# Mutating a minibinder against a Bacteroidota helix-turn-helix regulator

The target was a helix-turn-helix transcriptional regulator from Bacteroidota.

Target sequence: MEKHKEEKLKKFGLHIKKLRTELNLSQDNVALNSDKLIKATISEIENGKRNLSFTTLLDLAKGLGKHPRELLDFDFETYYDELDSADNSEKK

Starting minibinder: SSVREIVIRNTNSPRGLARGARELLEMADELEAEGDEELAEEIEDIRDMAEEMADIAEDLMEEYKGGGDEEELRETLRLVLFFLLFLA

Structure prediction before any mutation:
Amino acid sequence: MEKHKEEKLKKFGLHIKKLRTELNLSQDNVALNSDKLIKATISEIENGKRNLSFTTLLDLAKGLGKHPRELLDFDFETYYDELDSADNSEKK
Amino acid sequence: SSVREIVIRNTNSPRGLARGARELLEMADELEAEGDEELAEEIEDIRDMAEEMADIAEDLMEEYKGGGDEEELRETLRLVLFFLLFLA
């Protein structure tokens, strides 16, 4: 797997983890609500360790109770801004 | 890039996705024939994209072979487009 693809998958995984935790869902909850996902697969996705297929995207969205477009609706620029804000908050 | 153009131009029907996959494979073959070892990772990514497009095309052709819900297919193809552009 190429380095830039690994970075994209890691950022995607962080976005998925953010969505899941905002919904107060465990990885087991997401797996239960999906057709085929298991907790281990969800963990791999969240850590950027698994290549993403379209069918997995759809099942993950089902598990989260979200429209699949919401899983792709993240902005690298916005993501970087959130990391910067967290660092600044800790200093104050 | 040429990959993003192929994706955009072809992600308008399941048959279009299959055509796009073939176009990407041709691009990968042409790049490989140039013999530039620095392109090896790009070539692999192009082939991976082609495989995903072909898989999606096969799934959608089977799911919608009786015509199906045209609005649902259109929405799905738009989502596929976003997904493929994310990968590109």
């Amino acid at each position: 797997m190429e380095k830039h693809k690994e970075e994209k998958l890691k950022k995607f995984g962080l976005h998925i983890k953010k969505l899941r935790t905002e919904l107060n869902l465990s990885q087991d909850n997401v797996a239960l609500n999906s057709d085929k996902l298991i907790k281990a697969t969800i963990s791999e996705i969240e850590n950027g360790k698994r290549n993403l297929s379209f069918t997995t995207l759809l099942d993950l969205a089902k598990g989260l109770g979200k429209h699949p477009r919401e899983l792709l609706d993240f902005d690298f620029e916005t993501y970087y801004d959130e990391l910067d804000s967290a660092d600044n908050s800790e200093k104050k | 890039s040429s990959v993003r153009e192929i994706v955009i131009r072809n992600t308008n029907s399941p048959r279009g996705l299959a055509r796009g996959a073939r176009e990407l494979l041709e691009m990968a073959d042409e790049l490989e024939a140039e013999g530039d070892e620095e392109l090896a990772e790009e070539i692999e990514d192009i082939r991976d994209m082609a495989e995903e497009m072909a898989d999606i095309a096969e799934d959608l052709m089977e799911e919608y072979k009786g015509g199906g819900d045209e609005e649902e297919l259109r929405e799905t193809l738009r989502l596929v487009l976003f997904f493929l552009l994310f990968l590109a």

Nothing here was measured at the bench; every structure and outcome is a computed prediction.

1. Carrying Asp45→Glu and Phe83→Leu, the binder was predicted to bind far more weakly than the starting sequence, the initial working design. Phe83, on helix 4, had rested against the target's Leu52, Ser53, Phe54 and Leu57, but leucine reached only Leu52 and Phe54. On helix 3, Asp45 had sat near the like-charged target Glu2, whereas glutamate only grazed the target's N-terminus. An underfilled hydrophobic patch was a plausible cause, though the swaps were not tested apart.

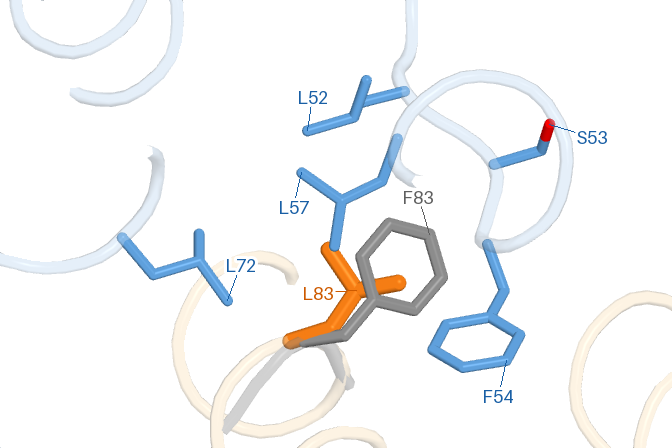
Phe83→Leu among target Leu52, Ser53, Phe54 and Leu57, with the old side chain gray, the new one orange and target residues blue. Here and below, any dashes link polar atoms that lie close in one sampled model; the text counts only contacts that most of the models share.

2. With Glu41→Val and Glu52→Tyr in place on helix 3, the mutant underperformed the working design in the prediction. Glu52 had lain against target Ser53 and hydrogen-bonded to the backbone of Phe54. Tyrosine gave up both contacts for a bond to the backbone of target Leu52, possibly a poor exchange, since a carboxylate is well suited to an exposed amide at the start of a helix. Position 41 merely brushed the target before and after.

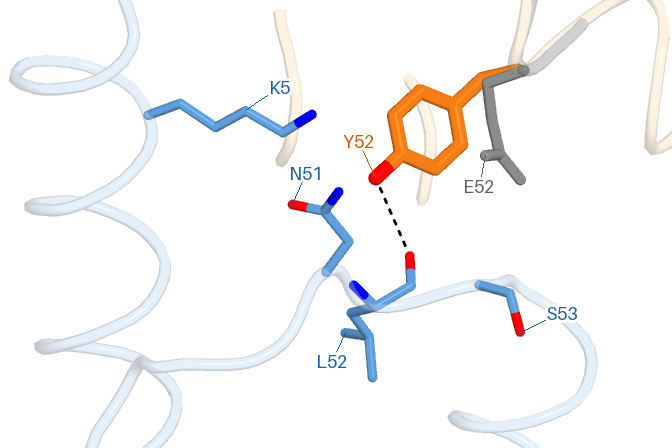
Glu52→Tyr beside target Asn51, Leu52 and Ser53.

3. Once Leu79→Ile and Phe82→Asn were made on helix 4, the modelled interaction was roughly preserved, and the working design stood. Isoleucine kept leucine's contacts with target Phe54 and Pro68 while trading Arg69 for His67. Position 82 moved from target Leu72 to Tyr80, and binder Phe86 picked up target Leu9. A ring at 82 appeared dispensable in this pairing.

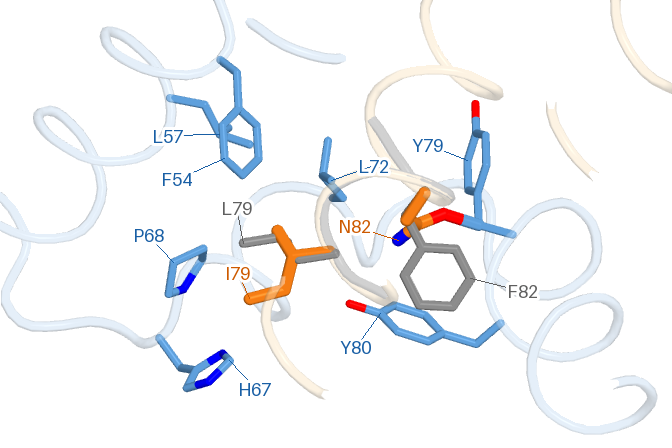
Leu79→Ile and Phe82→Asn with target Phe54, His67, Pro68, Leu72 and Tyr80.

4. Under Glu42→Lys and Asp45→Pro, the computed interface became weaker. Both helix 3 acids had been near target Glu2, and neither replacement held a lasting contact. The binder shifted, gaining contacts with target Leu72 and Lys5, while its Phe83 lost target Leu57. Removing like charges might have been expected to help, but proline lacks the amide hydrogen a helix needs and may have disturbed the backbone.

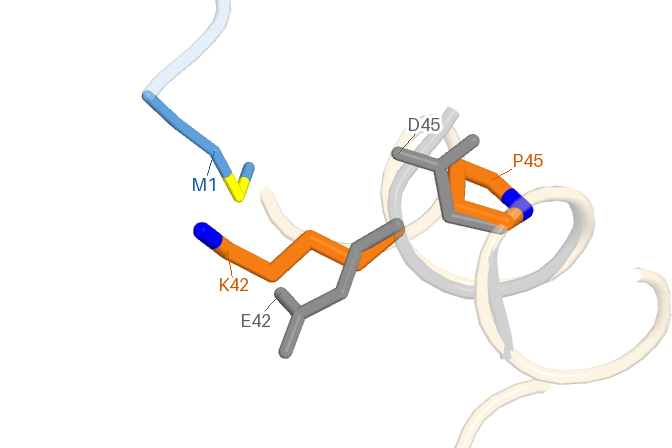
Asp45→Pro and Glu42→Lys, shown with target Met1.

5. Next came Leu79→Glu and Phe83→Trp, and predicted affinity worsened sharply. Glutamate kept target Phe54, lost Pro68 and formed a salt bridge with Arg69. Tryptophan lost target Ser53 but extended the old contacts to Phe12 and Leu72. These apparently richer contacts did not explain the drop. The cost of placing a charge against a hydrophobic surface, or crowding by the larger ring, may have outweighed them.

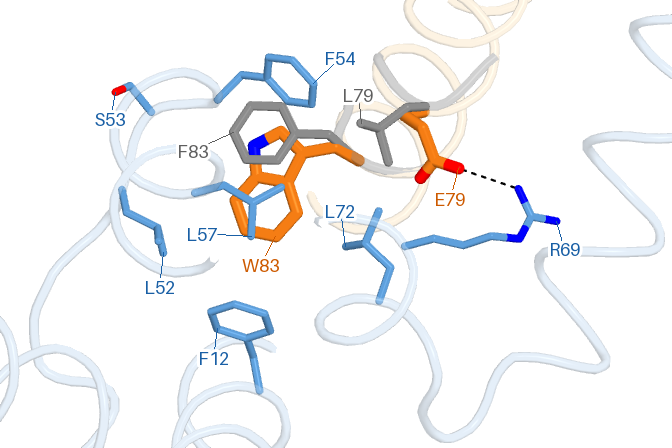
Phe83→Trp and Leu79→Glu with target Phe12, Leu52, Phe54, Arg69 and Leu72.

6. Relative to the working design, Phe82→Gln and Phe83→Tyr seemed to leave predicted complex formation about the same, and neither was kept. Glutamine only skimmed target Arg69 and Leu72, where phenylalanine had leaned on the latter. Although the binder moved, tyrosine retained Phe83's partners and added hydrogen bonds to the backbone of target Leu52 and Phe54. Keeping a six-membered aromatic ring probably preserved the fit.

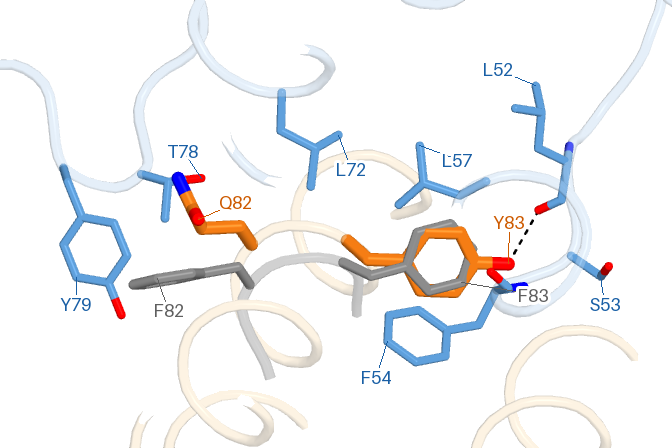
Phe83→Tyr and Phe82→Gln with target Leu52, Phe54, Leu57 and Leu72.

7. Carrying Ile8→Arg on helix 1 and Glu72→Ala on helix 4, the binder improved in predicted binding and became the working design. Neither position made a persistent target contact before or after, although binder Phe82 gained a backbone hydrogen bond to target Tyr79. The benefit was presumably indirect. Alanine favors helices, and both swaps made an acidic binder less negative, but neither could be credited alone.

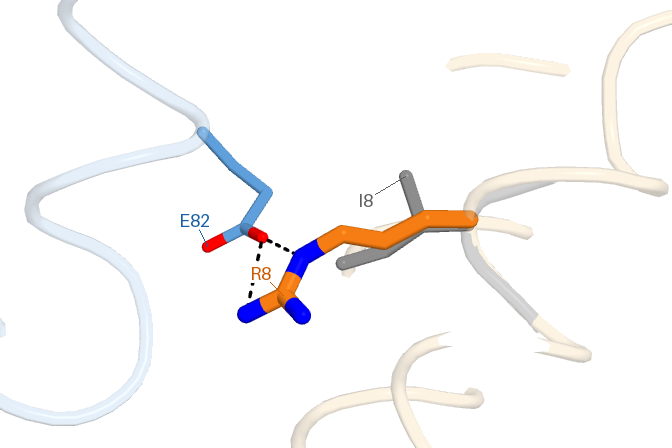
Ile8→Arg, shown with target Glu82.

8. With Arg74→Tyr and Phe83→His in place on helix 4, the mutant was predicted to fall far short of the working design. Position 74 lost a glancing contact with target Glu90. Histidine hydrogen-bonded to the backbone of target Leu52 and Phe54, as tyrosine had, but no longer packed against Leu52 or Leu57. The binder repositioned, and its Glu75 formed a salt bridge with target Arg69. New polar bonds apparently could not replace the hydrophobic contact of a larger ring.

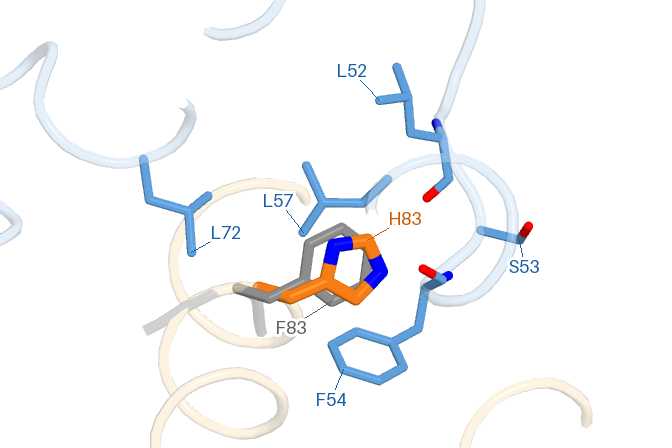
Phe83→His among target Leu52, Ser53, Phe54 and Leu57.

9. Once Glu41→Pro and Leu79→Pro were made, the modelled interaction was badly undermined. Leu79 had nestled against target Phe54, Pro68 and Arg69, a surface that proline scarcely reached. Position 41 lost its light touch on target Met1 and Glu2, and the hydrogen bonds from binder Asp45 and Phe82 disappeared. Proline within helix 4 could have cost both packing and helical geometry.

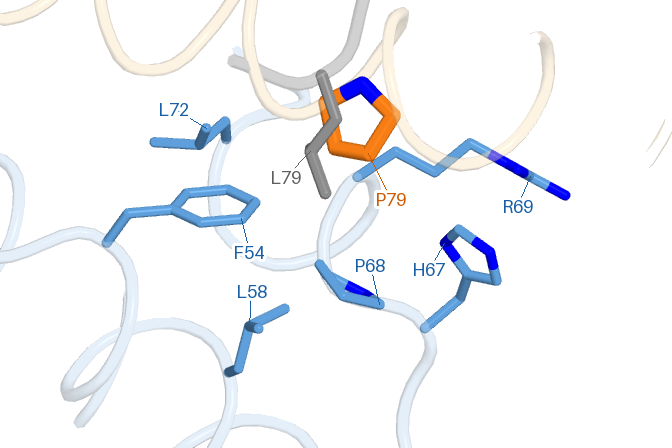
Leu79→Pro with target Phe54, His67, Pro68 and Arg69.

10. Under Asp48→Trp and Phe82→Met, the computed interface became neither clearly stronger nor weaker, so the working design stayed. On helix 3, tryptophan settled against target Asn51, which aspartate had hardly reached. Methionine kept target Arg69 and gained Leu72, but surrendered Phe82's contacts with target Tyr79 and Leu83. Either the gains and losses cancelled, or these contacts mattered little.

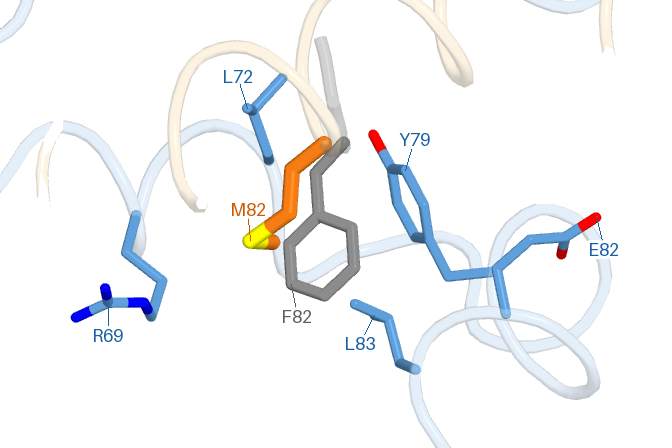
Phe82→Met with target Arg69, Leu72, Tyr79 and Leu83.

11. The next mutant combined Asp45→His and Phe82→Pro, and predicted affinity worsened. In the working design, Asp45 hydrogen-bonded to the backbone of target Glu2 despite their like charges; histidine only grazed Lys5. Proline met target Leu72 in place of Arg69, Tyr79 and Leu83, while binder Phe86 lost its own hold on Leu72. The missing hydrogen bond and a strained helix 4 were both plausible causes.

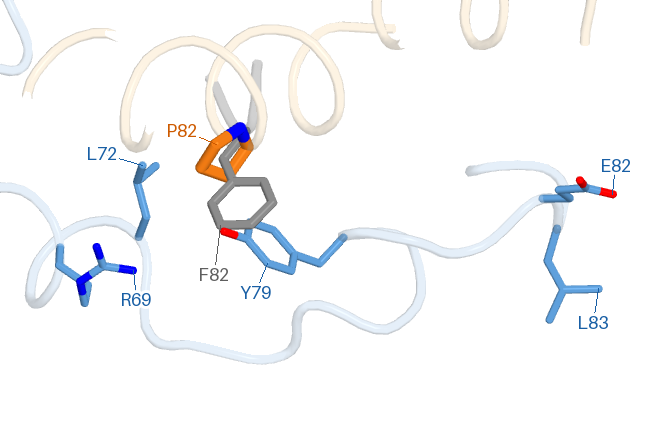
Phe82→Pro with target Arg69, Leu72, Tyr79 and Leu83.

12. Relative to the working design, Phe86→Ala and Ala88→Val seemed to leave modelled complex formation largely unaffected, and were not adopted. Phe86, late in helix 4, had contacted target Lys8, Leu9, Phe12, Leu72, Phe74 and Tyr79, of which alanine kept only Phe74. The binder's terminal residue 88 brushed target Lys5 instead of Lys8. Binder Leu87 took up contacts with target Phe12 and Leu72, which may have compensated for the missing ring.

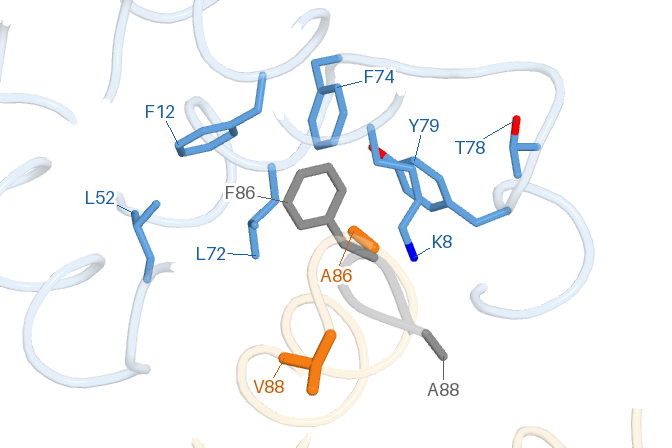
Phe86→Ala and Ala88→Val with target Lys8, Phe12, Leu72 and Phe74.

13. Carrying Arg8→His and Phe86→Tyr, the binder was severely impaired in predicted binding. Position 8 still had no stable target partner. Of Phe86's contacts, tyrosine kept only target Tyr79, also losing the backbone hydrogen bond to Lys8. The binder shifted, and although its Leu87 again reached target Phe12, its Asp45 lost the bond to Glu2. Since alanine had been tolerated, a poorly accommodated hydroxyl seemed likelier than lost packing alone, though removing Arg8 may also have mattered.

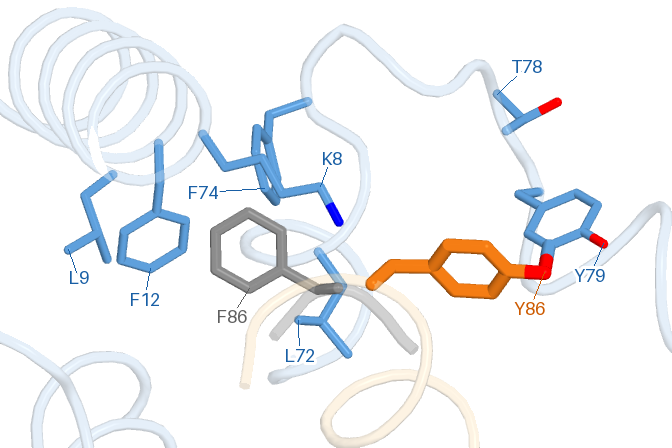
Phe86→Tyr with target Lys8, Phe12, Phe74 and Tyr79.

14. With Asp48→His and Leu79→Ile in place, the mutant greatly underperformed the working design in the prediction. Position 48 lost its faint contact with target Asn51, and isoleucine held target Phe54 and Pro68 but not Arg69. Binder Asp45 and Phe82 lost their hydrogen bonds too. These modest changes did not readily explain so large a fall. Isoleucine had been tolerated in mutant 3, so the partner swap or the altered background probably contributed.

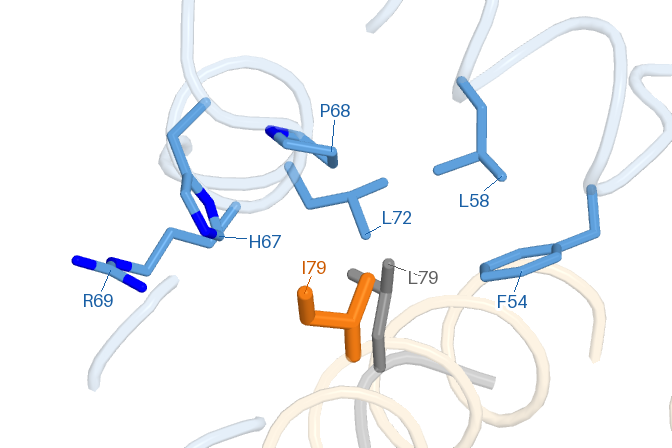
Leu79→Ile with target Phe54, Pro68 and Arg69.

15. Once Glu41→Pro and Thr76→Arg were made, the modelled interaction was strengthened, and this mutant became the working design. Proline skimmed target Met1 and Glu2 as glutamate had, and arginine on helix 4 lay against target Phe54 as threonine had. Binder Asp45 gained packing against target Met1. Arginine's long aliphatic stem may have suited the aromatic ring, while proline removed an acid near Glu2, early in helix 3 where it is more easily accommodated. The result also pointed to Leu79→Pro as the likelier problem in mutant 9.

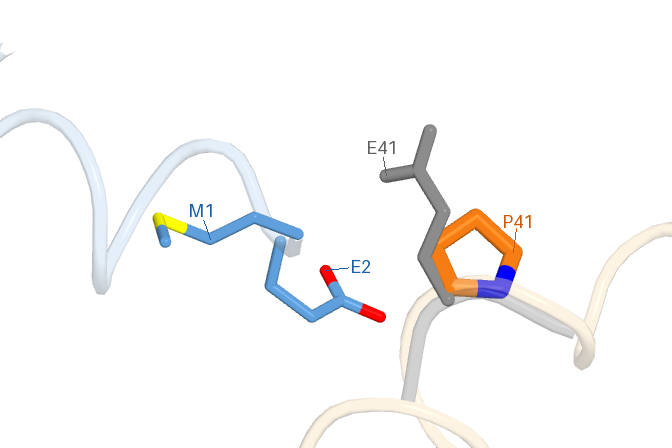
Glu41→Pro beside target Met1 and Glu2.

16. Under Phe82→Pro and Leu87→Gln, both on helix 4, the computed interface became much weaker. Proline kept the contact with target Leu72. Leu87 had made only light contacts, whereas glutamine hydrogen-bonded to target Asn51 and the backbone of Leu52. Binder Asp45 exchanged its bond to target Glu2 for a salt bridge with Lys5, and binder Glu42 came away from Glu2. The contacts gave no clear explanation, but a distorted helix or a polar group beside the hydrophobic patch could have been costly.

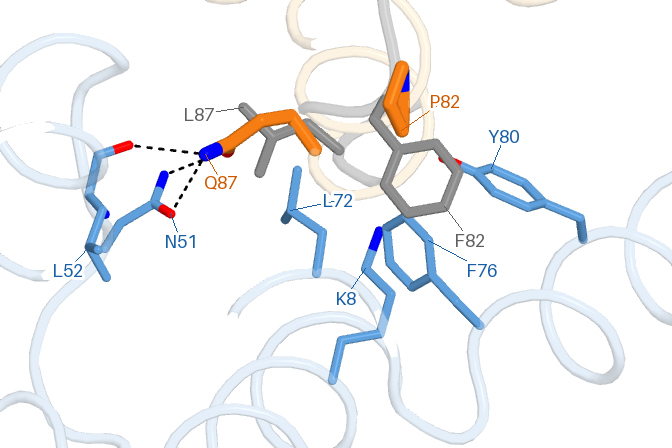
Leu87→Gln and Phe82→Pro with target Asn51, Leu52 and Leu72.

17. Asp45→Asn was paired with Glu75→Asp, and predicted affinity fell steeply. Asp45 had packed against target Met1 and bonded to the backbone of Glu2; asparagine still hydrogen-bonded to Glu2 but lost that arrangement. Position 75, on helix 4, had no lasting target contact in either form. The binder moved, its Glu42 leaving target Glu2 and its Phe82 meeting target Tyr79. Altered anchoring at 45, or aspartate's poorer helix propensity at 75, could have been responsible.

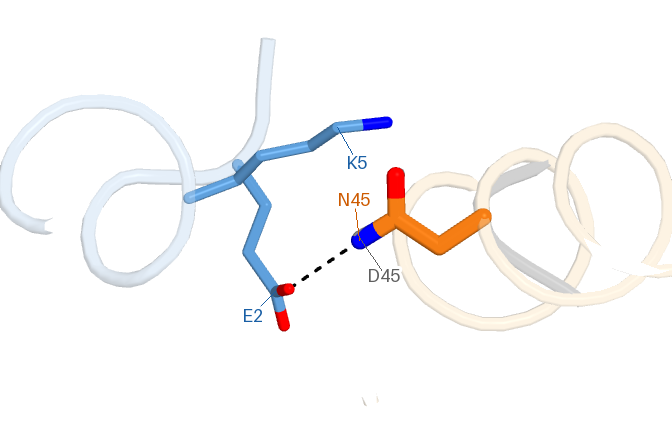
Asp45→Asn with target Glu2 and Lys5.

The best design overall was mutant 15, which carried Ile8→Arg, Glu41→Pro, Glu72→Ala and Thr76→Arg. It was predicted to bind far better than the starting design, and its interface was modelled with confidence.

Final sequence: SSVREIVRRNTNSPRGLARGARELLEMADELEAEGDEELAPEIEDIRDMAEEMADIAEDLMEEYKGGGDEEALRERLRLVLFFLLFLA

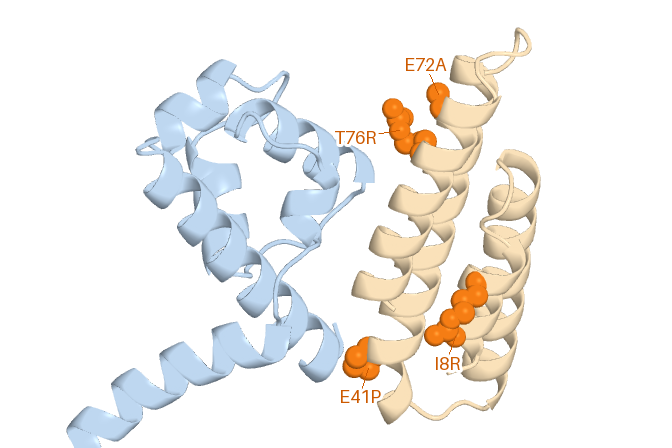
The whole final complex, with the target pale blue, the binder pale orange and the side chains that differ from the start as orange spheres.

The predictions favored an unbroken helix 4 presenting a hydrophobic face to the target. Binder Arg76, Leu79, Val80 and Phe83 gathered around target Phe54, joined by Ile56 from helix 3. Position 83 fared best as phenylalanine or tyrosine, and 79 as leucine, with isoleucine tolerated in only one setting. Binder Phe86 covered target Phe12, Leu72 and Phe74, though alanine sufficed when Leu87 moved in, and position 82 accepted polar or flexible side chains. On helix 3, the favored designs kept Asp45 and Glu52, whose carboxylates bonded to the target's backbone.

The predicted gains came from keeping that core while making the binder less acidic around it. Because every swap had a partner, the warnings remained inferences: avoid proline at binder positions 45, 79 or 82, a charge at 79, leucine, histidine or tryptophan at 83, and tyrosine at 86. Extra hydrogen bonds or salt bridges were no assurance of better predicted binding.